# Shaping a minibinder against a DNA methyltransferase

The starting design is a 71-residue minibinder that rests its first helix and first strand against a DNA (cytosine-5-)-methyltransferase from Acidithiobacillus ferrivorans. All structures and binding changes here are computational predictions, not experimental observations.

Target sequence: MPVPIIDLFAGPGGLGEGFASLKDHKLQPFFEIGLSIEKDAVAHRTLTLRAVFRRLHGTNDVKHYYRYIRGEIDEASFRGVPAVASAFEHATTEARCLELGKSDEASIDREIRAALKGQETWVLIGGPPCQAYSLAGR

Starting design: QRPVSASEFLLKVIEVLAPLLEQESVDRLYDVADRLERDPGRVSITVESNGLFVEYYSGGRRRSVYVARIN

A model of the two together, with the target as the first chain:
Amino acid sequence: MPVPIIDLFAGPGGLGEGFASLKDHKLQPFFEIGLSIEKDAVAHRTLTLRAVFRRLHGTNDVKHYYRYIRGEIDEASFRGVPAVASAFEHATTEARCLELGKSDEASIDREIRAALKGQETWVLIGGPPCQAYSLAGR
Amino acid sequence: QRPVSASEFLLKVIEVLAPLLEQESVDRLYDVADRLERDPGRVSITVESNGLFVEYYSGGRRRSVYVARIN
């Protein structure tokens, strides 16, 4: 299973994407973004679109993404494609628009733990000391 | 279904972050990965805006290294 990434101050998703793009020697993802959090709605829209692209990449349906960003189809047409709609459904569970410290902490903690998938190794970006979410902190 | 070793994990993190680090910092992290290959232990990593903090447990001792990011 790929190593989970938790990105607590994700911005538009650039650093998380760097991890998600890395493949192992069998060309399988080494890392997987489990949860990304961003409070700014504009940045969150970009973060979500990155997550959609990641799910479509390597499939024939990625052509719809390219047509959308080129302005050849509108958002409604893009989201209306079944594979794209499914990718958005996944992306909204992965990429969250909320502010840590002002949101339900217990709910976020449960989502973080679920995203870790019981793995003892993960990467925490932008969070408190890794011991709270690392092998040493378990 | 074996978990990723601490050394392999750190090497992959270095691969992602190396473009943001000076070569001296990358070399220090490779030394940690090499140590973890010879003496496996736990590792934890915090990626911050200003740098990377690596803590590891090897040889019965907790050790740490901090490297600054350079854009």
């Amino acid at each position: 299973m790929p190593v989970p990434i938790i990105d607590l101050f994700a911005g538009p998703g650039g650093l998380g994407e760097g991890f998600a793009s890395l493949k192992d020697h069998k060309l399988q993802p080494f890392f997987e973004i489990g949860l990304s959090i961003e409070k700014d709605a504009v940045a969150h829209r970009t973060l979500t679109l990155r997550a959609v692209f990641r799910r479509l990449h390597g499939t024939n349906d990625v052509k719809h993404y390219y047509r959308y960003i080129r302005g050849e189809i509108d958002e409604a047409s893009f989201r209306g494609v079944p594979a794209v709609a499914s990718a958005f459904e996944h992306a909204t569970t992965e990429a969250r628009c909320l502010e840590l410290g002002k949101s339900d902490e217990a709910s976020i903690d449960r989502e973080i733990r679920a995203a870790l998938k019981g793995q003892e190794t993960w990467v925490l970006i932008g969070g408190p000391p890794c011991q709270a979410y690392s092998l040493a902190g378990r | 279904q074996r978990p990723v070793s601490a050394s392999e994990f750190l090497l992959k993190v270095i691969e992602v972050l190396a473009p943001l680090l000076e070569q001296e910092s990358v070399d220090r992290l490779y030394d940690v990965a090499d140590r973890l290959e010879r003496d496996p232990g736990r590792v934890s990593i915090t990626v911050e805006s200003n740098g990377l903090f690596v803590e590891y447990y090897s040889g019965g001792r907790r050790r740490s290294v901090y490297v600054a990011r350079i854009n």

Along the binder's helix, F9, K12, V13, V16 and L17 cover a hydrophobic target patch that includes F19, L22, F30, F31 and V123. On the binder's strand, V47 forms a backbone hydrogen bond with target G126. Each variant is made from, and compared with, the best design so far, called the parent sequence.

## 1. V47I

Binder V47 rests against target I125. The V47I replacement seems to do little to predicted binding, so the parent sequence stays.

Isoleucine also reaches target F19 and V123, and its backbone bonds to target L124. These added contacts bring no clear benefit.

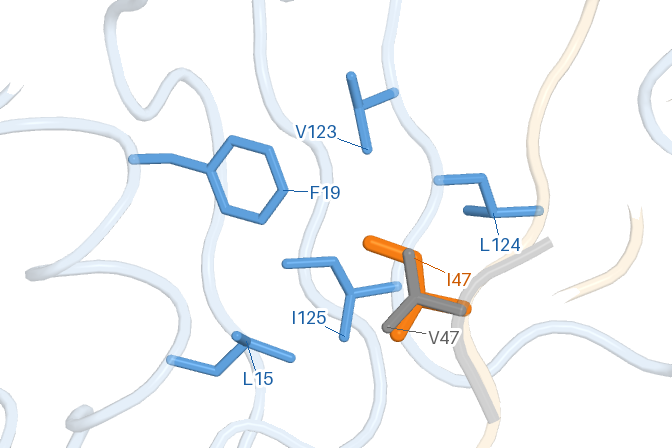
V47I, with the old side chain gray, the new one orange, and target L15, F19 and V123 to I125 blue. Dashes in these pictures mark polar contacts in a single prediction; the description keeps to bonds found in a majority of the models.

## 2. I45Y

Binder I45, in the first strand, only grazes target L124. The prediction for I45Y is that binding is down, and the replacement is dropped.

The variant cannot be placed reliably. One possibility is that an aromatic ring is too bulky to fit beside the target's strand.

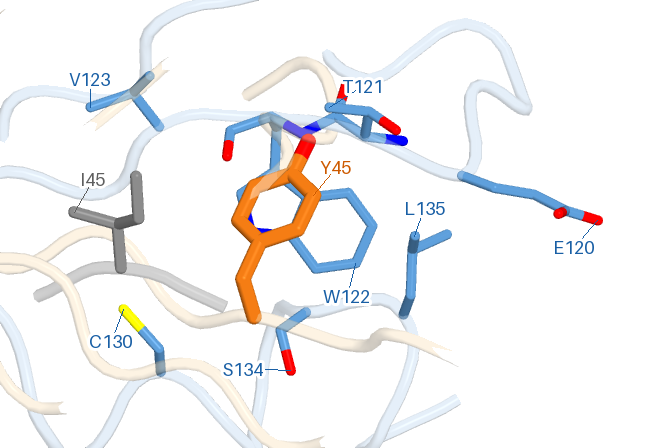
I45Y laid onto the parent's pose, near target E120 to V123.

## 3. K12E+E15V+R42K+V43Q

Binder K12 lies against target L22, F30 and F31, and binder E15 against L22. Binder R42 and V43 skim the target loop around L135. When these replacements are introduced, the modelled complex is weaker, and none is kept.

No dependable pose emerges. Glutamate may cover the aromatic patch less well than lysine's long hydrocarbon stem, but its effect is not isolated.

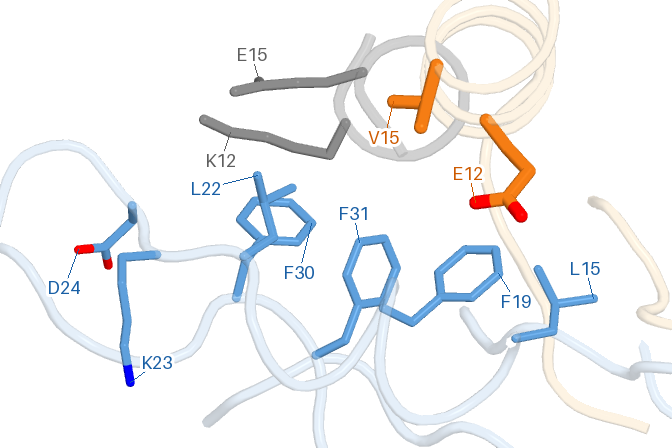
K12E and E15V laid onto the parent's pose, near target L22, F30 and F31.

## 4. R2E+K12P+E15Q+E55R

Binder K12 and E15 both meet target L22. Binder R2 has no lasting contact, and E55, in its second strand, brushes target Q131. Carrying these replacements, the binder is predicted to bind worse than the parent sequence, which stands.

The pose is again uncertain. Proline lacks the amide hydrogen that a helix needs, making K12P a plausible but unproven cause.

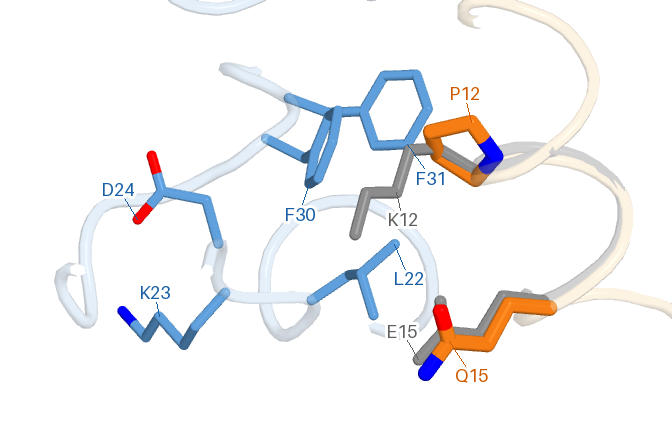
K12P and E15Q beside target L22, F30 and F31.

## 5. I45V+E55R

Binder I45 and E55 make only glancing contact, with target L124 and Q131 respectively. This variant is computed to bind far more tightly than the parent sequence and takes its place.

The binder shifts. Its V45 meets target V123 and forms backbone hydrogen bonds with target W122 and L124. Binder R42, S44 and T46 settle against target E120, W122 and L124 respectively, while binder R55 has no stable partner. The smaller valine probably lets the strands pair more closely, although neither replacement is tested alone.

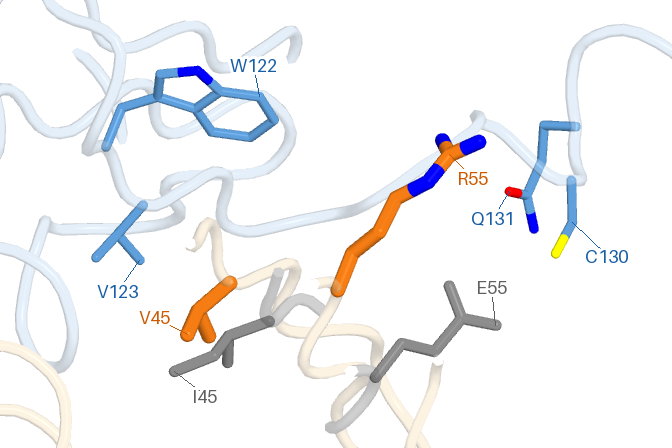
I45V and E55R with target W122, V123, C130 and Q131.

## 6. V13I+L17Q

In the binder's helix, V13 touches target F19 and F31, and L17 touches target F19. For this variant, we'd expect binding to be far weaker than the parent sequence's, and it is set aside.

There is no trustworthy pose to inspect. A polar glutamine may suit the phenylalanine surface poorly, and the larger isoleucine may crowd it.

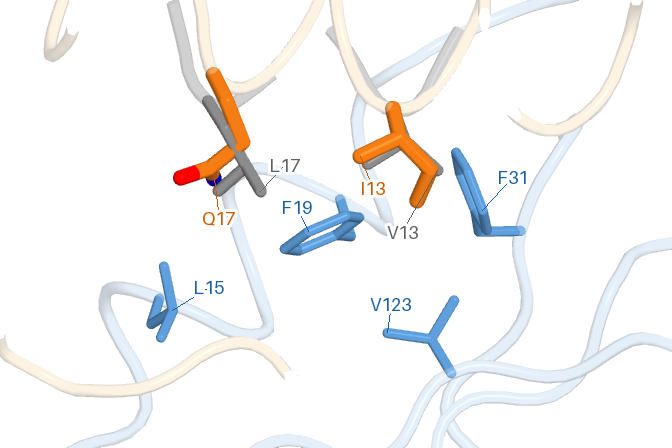
V13I and L17Q with target L15, F19, F31 and V123.

## 7. T46I

Binder T46 sits against target L124. The T46I replacement is predicted to help binding, and it joins the parent sequence.

Isoleucine spans target W122 and L124. Nearby, binder V43 gains a hydrogen bond to target T121, and binder S44 bonds to the backbone of target E120 and W122. Isoleucine keeps threonine's strand-favoring branched shape while adding hydrophobic surface, which likely steadies the pairing.

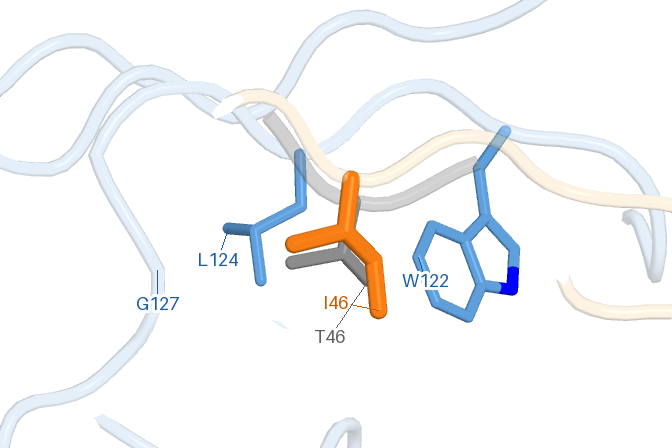
T46I with target W122, L124 and G127.

## 8. S44I

Binder S44 lies against target W122 and hydrogen bonds with it and with the backbone of target E120. The computed call for S44I is that binding is down, so serine stays.

Isoleucine touches target W122 and A136 but makes none of those bonds. Binder V43 also loses its bond to target T121, and binder I46 its contact with target W122. The small hydroxyl side chain appears to matter more here than hydrophobic bulk.

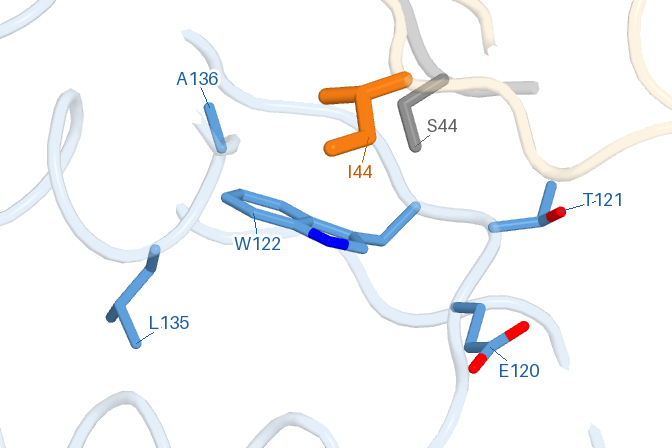
S44I with target E120 to W122, L135 and A136.

## 9. S44G+I46V+R55Y+R62M

Binder S44 and I46 both contact target W122. In the current parent sequence, R55 and R62 hydrogen bond to the target's backbone between L135 and R138. When these replacements are introduced, the predicted complex is weaker, and all are discarded.

Glycine hardly reaches target W122, while valine still contacts target W122 and L124. Binder Y55 and M62 lean on the target loop around Y133 without the arginines' bonds, and binder R42 loses a salt bridge to target E120. The new packing apparently fails to make up for the lost polar contacts, though no single replacement can be blamed.

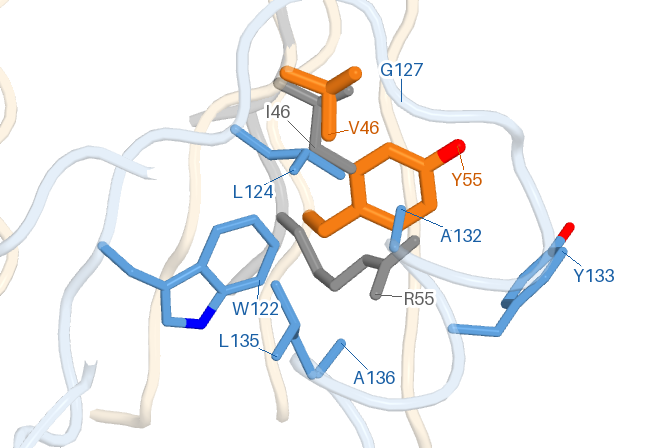
I46V and R55Y with target W122, L124, A132 and Y133.

## 10. L20I+S44W

Binder L20 just reaches target L15, and binder S44 bonds to target E120 and W122. Carrying this pair, the binder is expected to bind far worse than the parent sequence, which is retained.

Binder I20 makes no consistent contact. Binder W44 rests on target W122 without serine's hydrogen bonds, and binder I46 loses its hold on that residue. Every replacement tried for this serine removes its hydroxyl, suggesting a shared cause, although L20I may contribute.

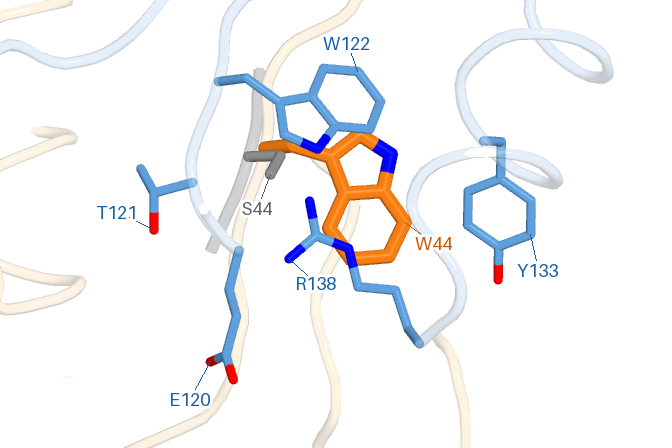
S44W with target E120 to W122, Y133 and R138.

## 11. V45R

Binder V45 pairs with the backbone of target W122 and L124 and touches target V123. The V45R variant is predicted to bind far less tightly than the parent sequence and is not kept.

Its placement is unresolved. A long, charged side chain probably cannot fit this close, hydrophobic setting without separating the strands.

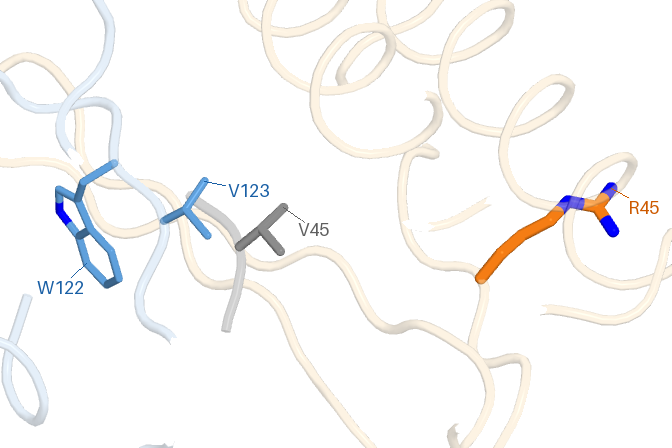
V45R laid onto the parent's pose, beside target W122 and V123.

## 12. V45A+V47I+E48I+V67I

Binder V45, V47 and E48 contact target V123, I125 and G127 respectively. V67, in the binder's third strand, has no regular target partner. For this variant, we'd expect stronger binding, and it becomes the parent sequence.

Binder A45 keeps the backbone bonds but gives up target V123, while binder I47 extends to target L15 and F19. Binder I48 only skims the target, and I67 still has no partner. V47I alone made little difference in the starting design, so any benefit from its reach may depend on the shifted pose or the accompanying replacements.

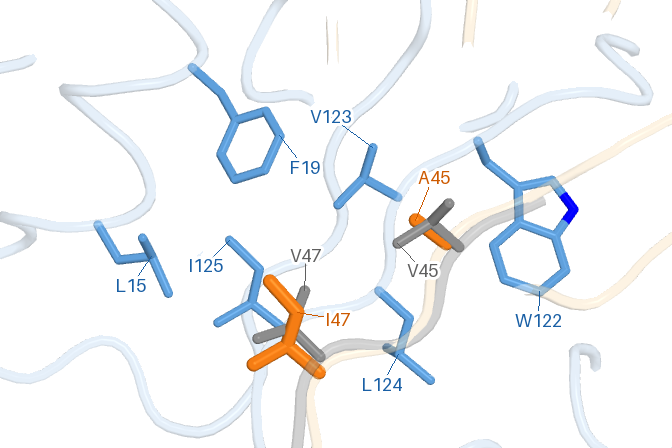
V47I and V45A with target L15, F19 and W122 to I125.

## 13. A45V+S49A

Binder A45 holds target W122 and L124 through its backbone, while S49, in a binder loop, has no persistent target contact. The A45V+S49A change seems to leave predicted binding about level, so the parent sequence stays.

Valine regains target V123 and binder A49 remains unengaged, while binder R55 loses its bond to target L135. Small gains and losses may cancel.

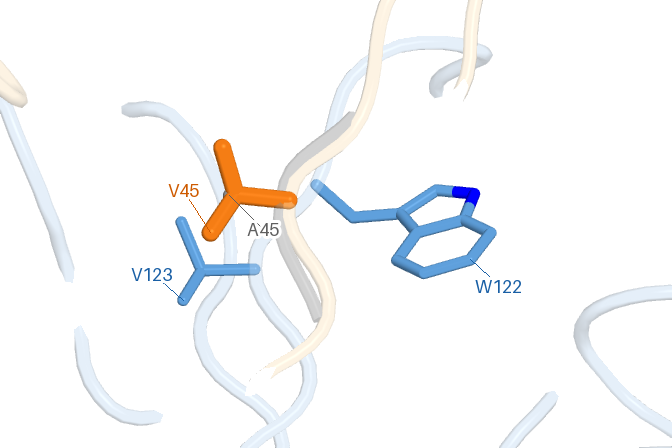
A45V beside target W122 and V123.

## 14. F9Q+A45M

Binder F9 nestles among target V3, F31, T121 and V123, and binder A45 pairs with the target's strand. The prediction for this pair is that binding is sharply down, and neither is kept.

Glutamine hydrogen bonds to target T121 but loses target F31 and V123, and binder K12 and E15 come away from target L22. Methionine preserves the backbone pairing and touches target V123. Losing the aromatic anchor is a likely cause, though methionine's bulk cannot be excluded.

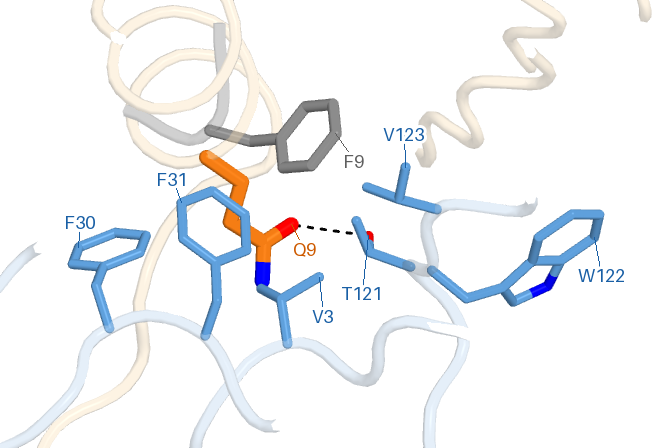
F9Q with target V3, F30, F31 and T121 to V123.

## 15. K12A+G41P+R42K+A45V

Binder K12 lies across target L22, F30 and F31. Binder G41 has no settled contact, R42 meets target E120, and A45 pairs with the target's strand. When these replacements are introduced, the modelled complex is about as tight as before, and the parent sequence remains.

Binder A12 still touches target F30 and F31, and binder P41 grazes target T121. Binder K42 forms a salt bridge with target E120, and binder V45 reaches target V123. The long side chain at position 12 may be dispensable, or the other replacements may offset its loss.

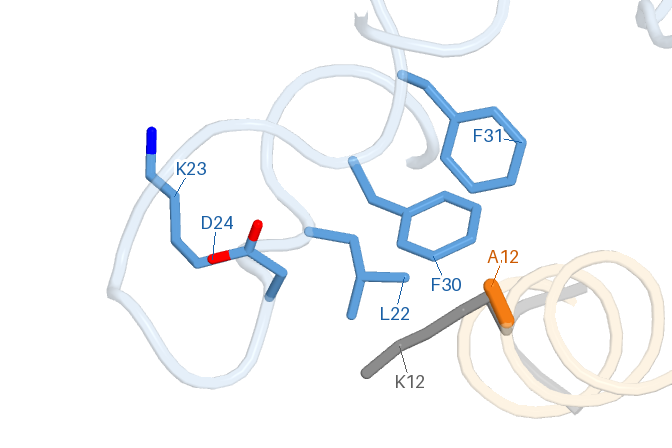
K12A near target L22, F30 and F31.

## 16. S49A

Binder S49 follows the first strand and makes no sustained target contact. Carrying S49A, the binder is predicted to bind far worse than the parent sequence, so serine stays.

No reliable pose results, and the contacts do not explain the loss. Serine might support the binder's own loop, but S49A is tolerated alongside A45V in variant 13, so any such role depends on context.

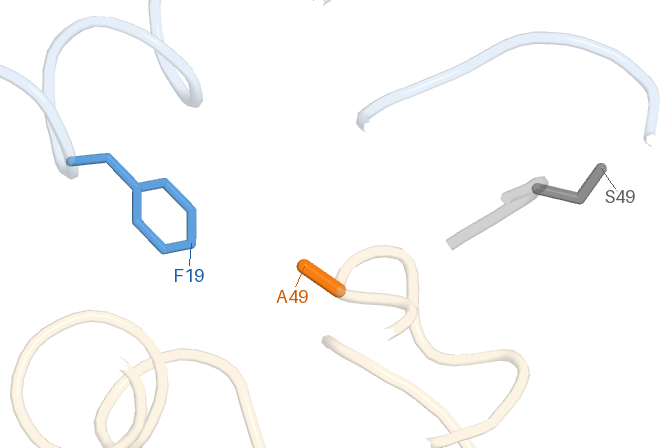
S49A laid onto the parent's pose, with target F19.

## The final design and what the target favors

The best design is variant 12, predicted to bind far better than the start. Relative to the starting design, it carries I45A+T46I+V47I+E48I+E55R+V67I.

Final sequence: QRPVSASEFLLKVIEVLAPLLEQESVDRLYDVADRLERDPGRVSAIIISNGLFVRYYSGGRRRSVYIARIN

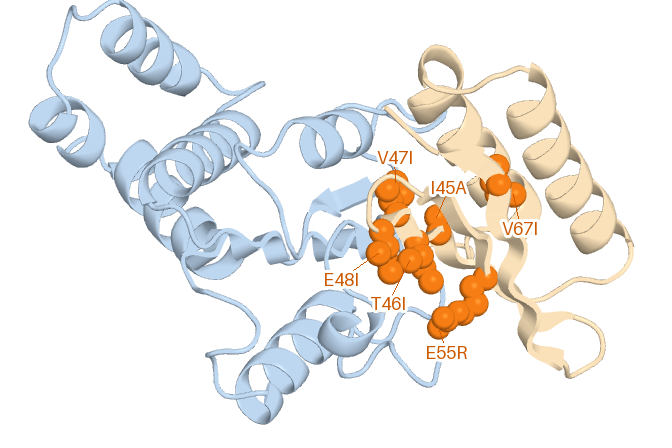
The final complex, with the target pale blue, the binder pale orange, and side chains that differ from the start as orange spheres.

The predictions favor a binder strand paired with the target's backbone from W122 to G126. On that strand, they prefer a hydrogen-bonding serine at 44, a small alanine or valine at 45, and isoleucine at 46 to cover target W122 and L124. Binder position 47 suits a branched hydrophobic residue, with isoleucine reaching target L15 and F19.

They also favor keeping the binder helix's hydrophobic face, with aromatic F9 and aliphatic V13, V16 and L17, toward the patch around target F19 and F31. Binder R55 and R62 add hydrogen bonds to the target loop ending at R138, though their separate value is untested.

The predictions argue against large side chains at binder position 45 and against losing the hydroxyl at 44. Evidence from combined replacements also cautions against polar residues at 9 or 17 and proline in the helix. Binder S49 is best retained, at least when position 45 is alanine.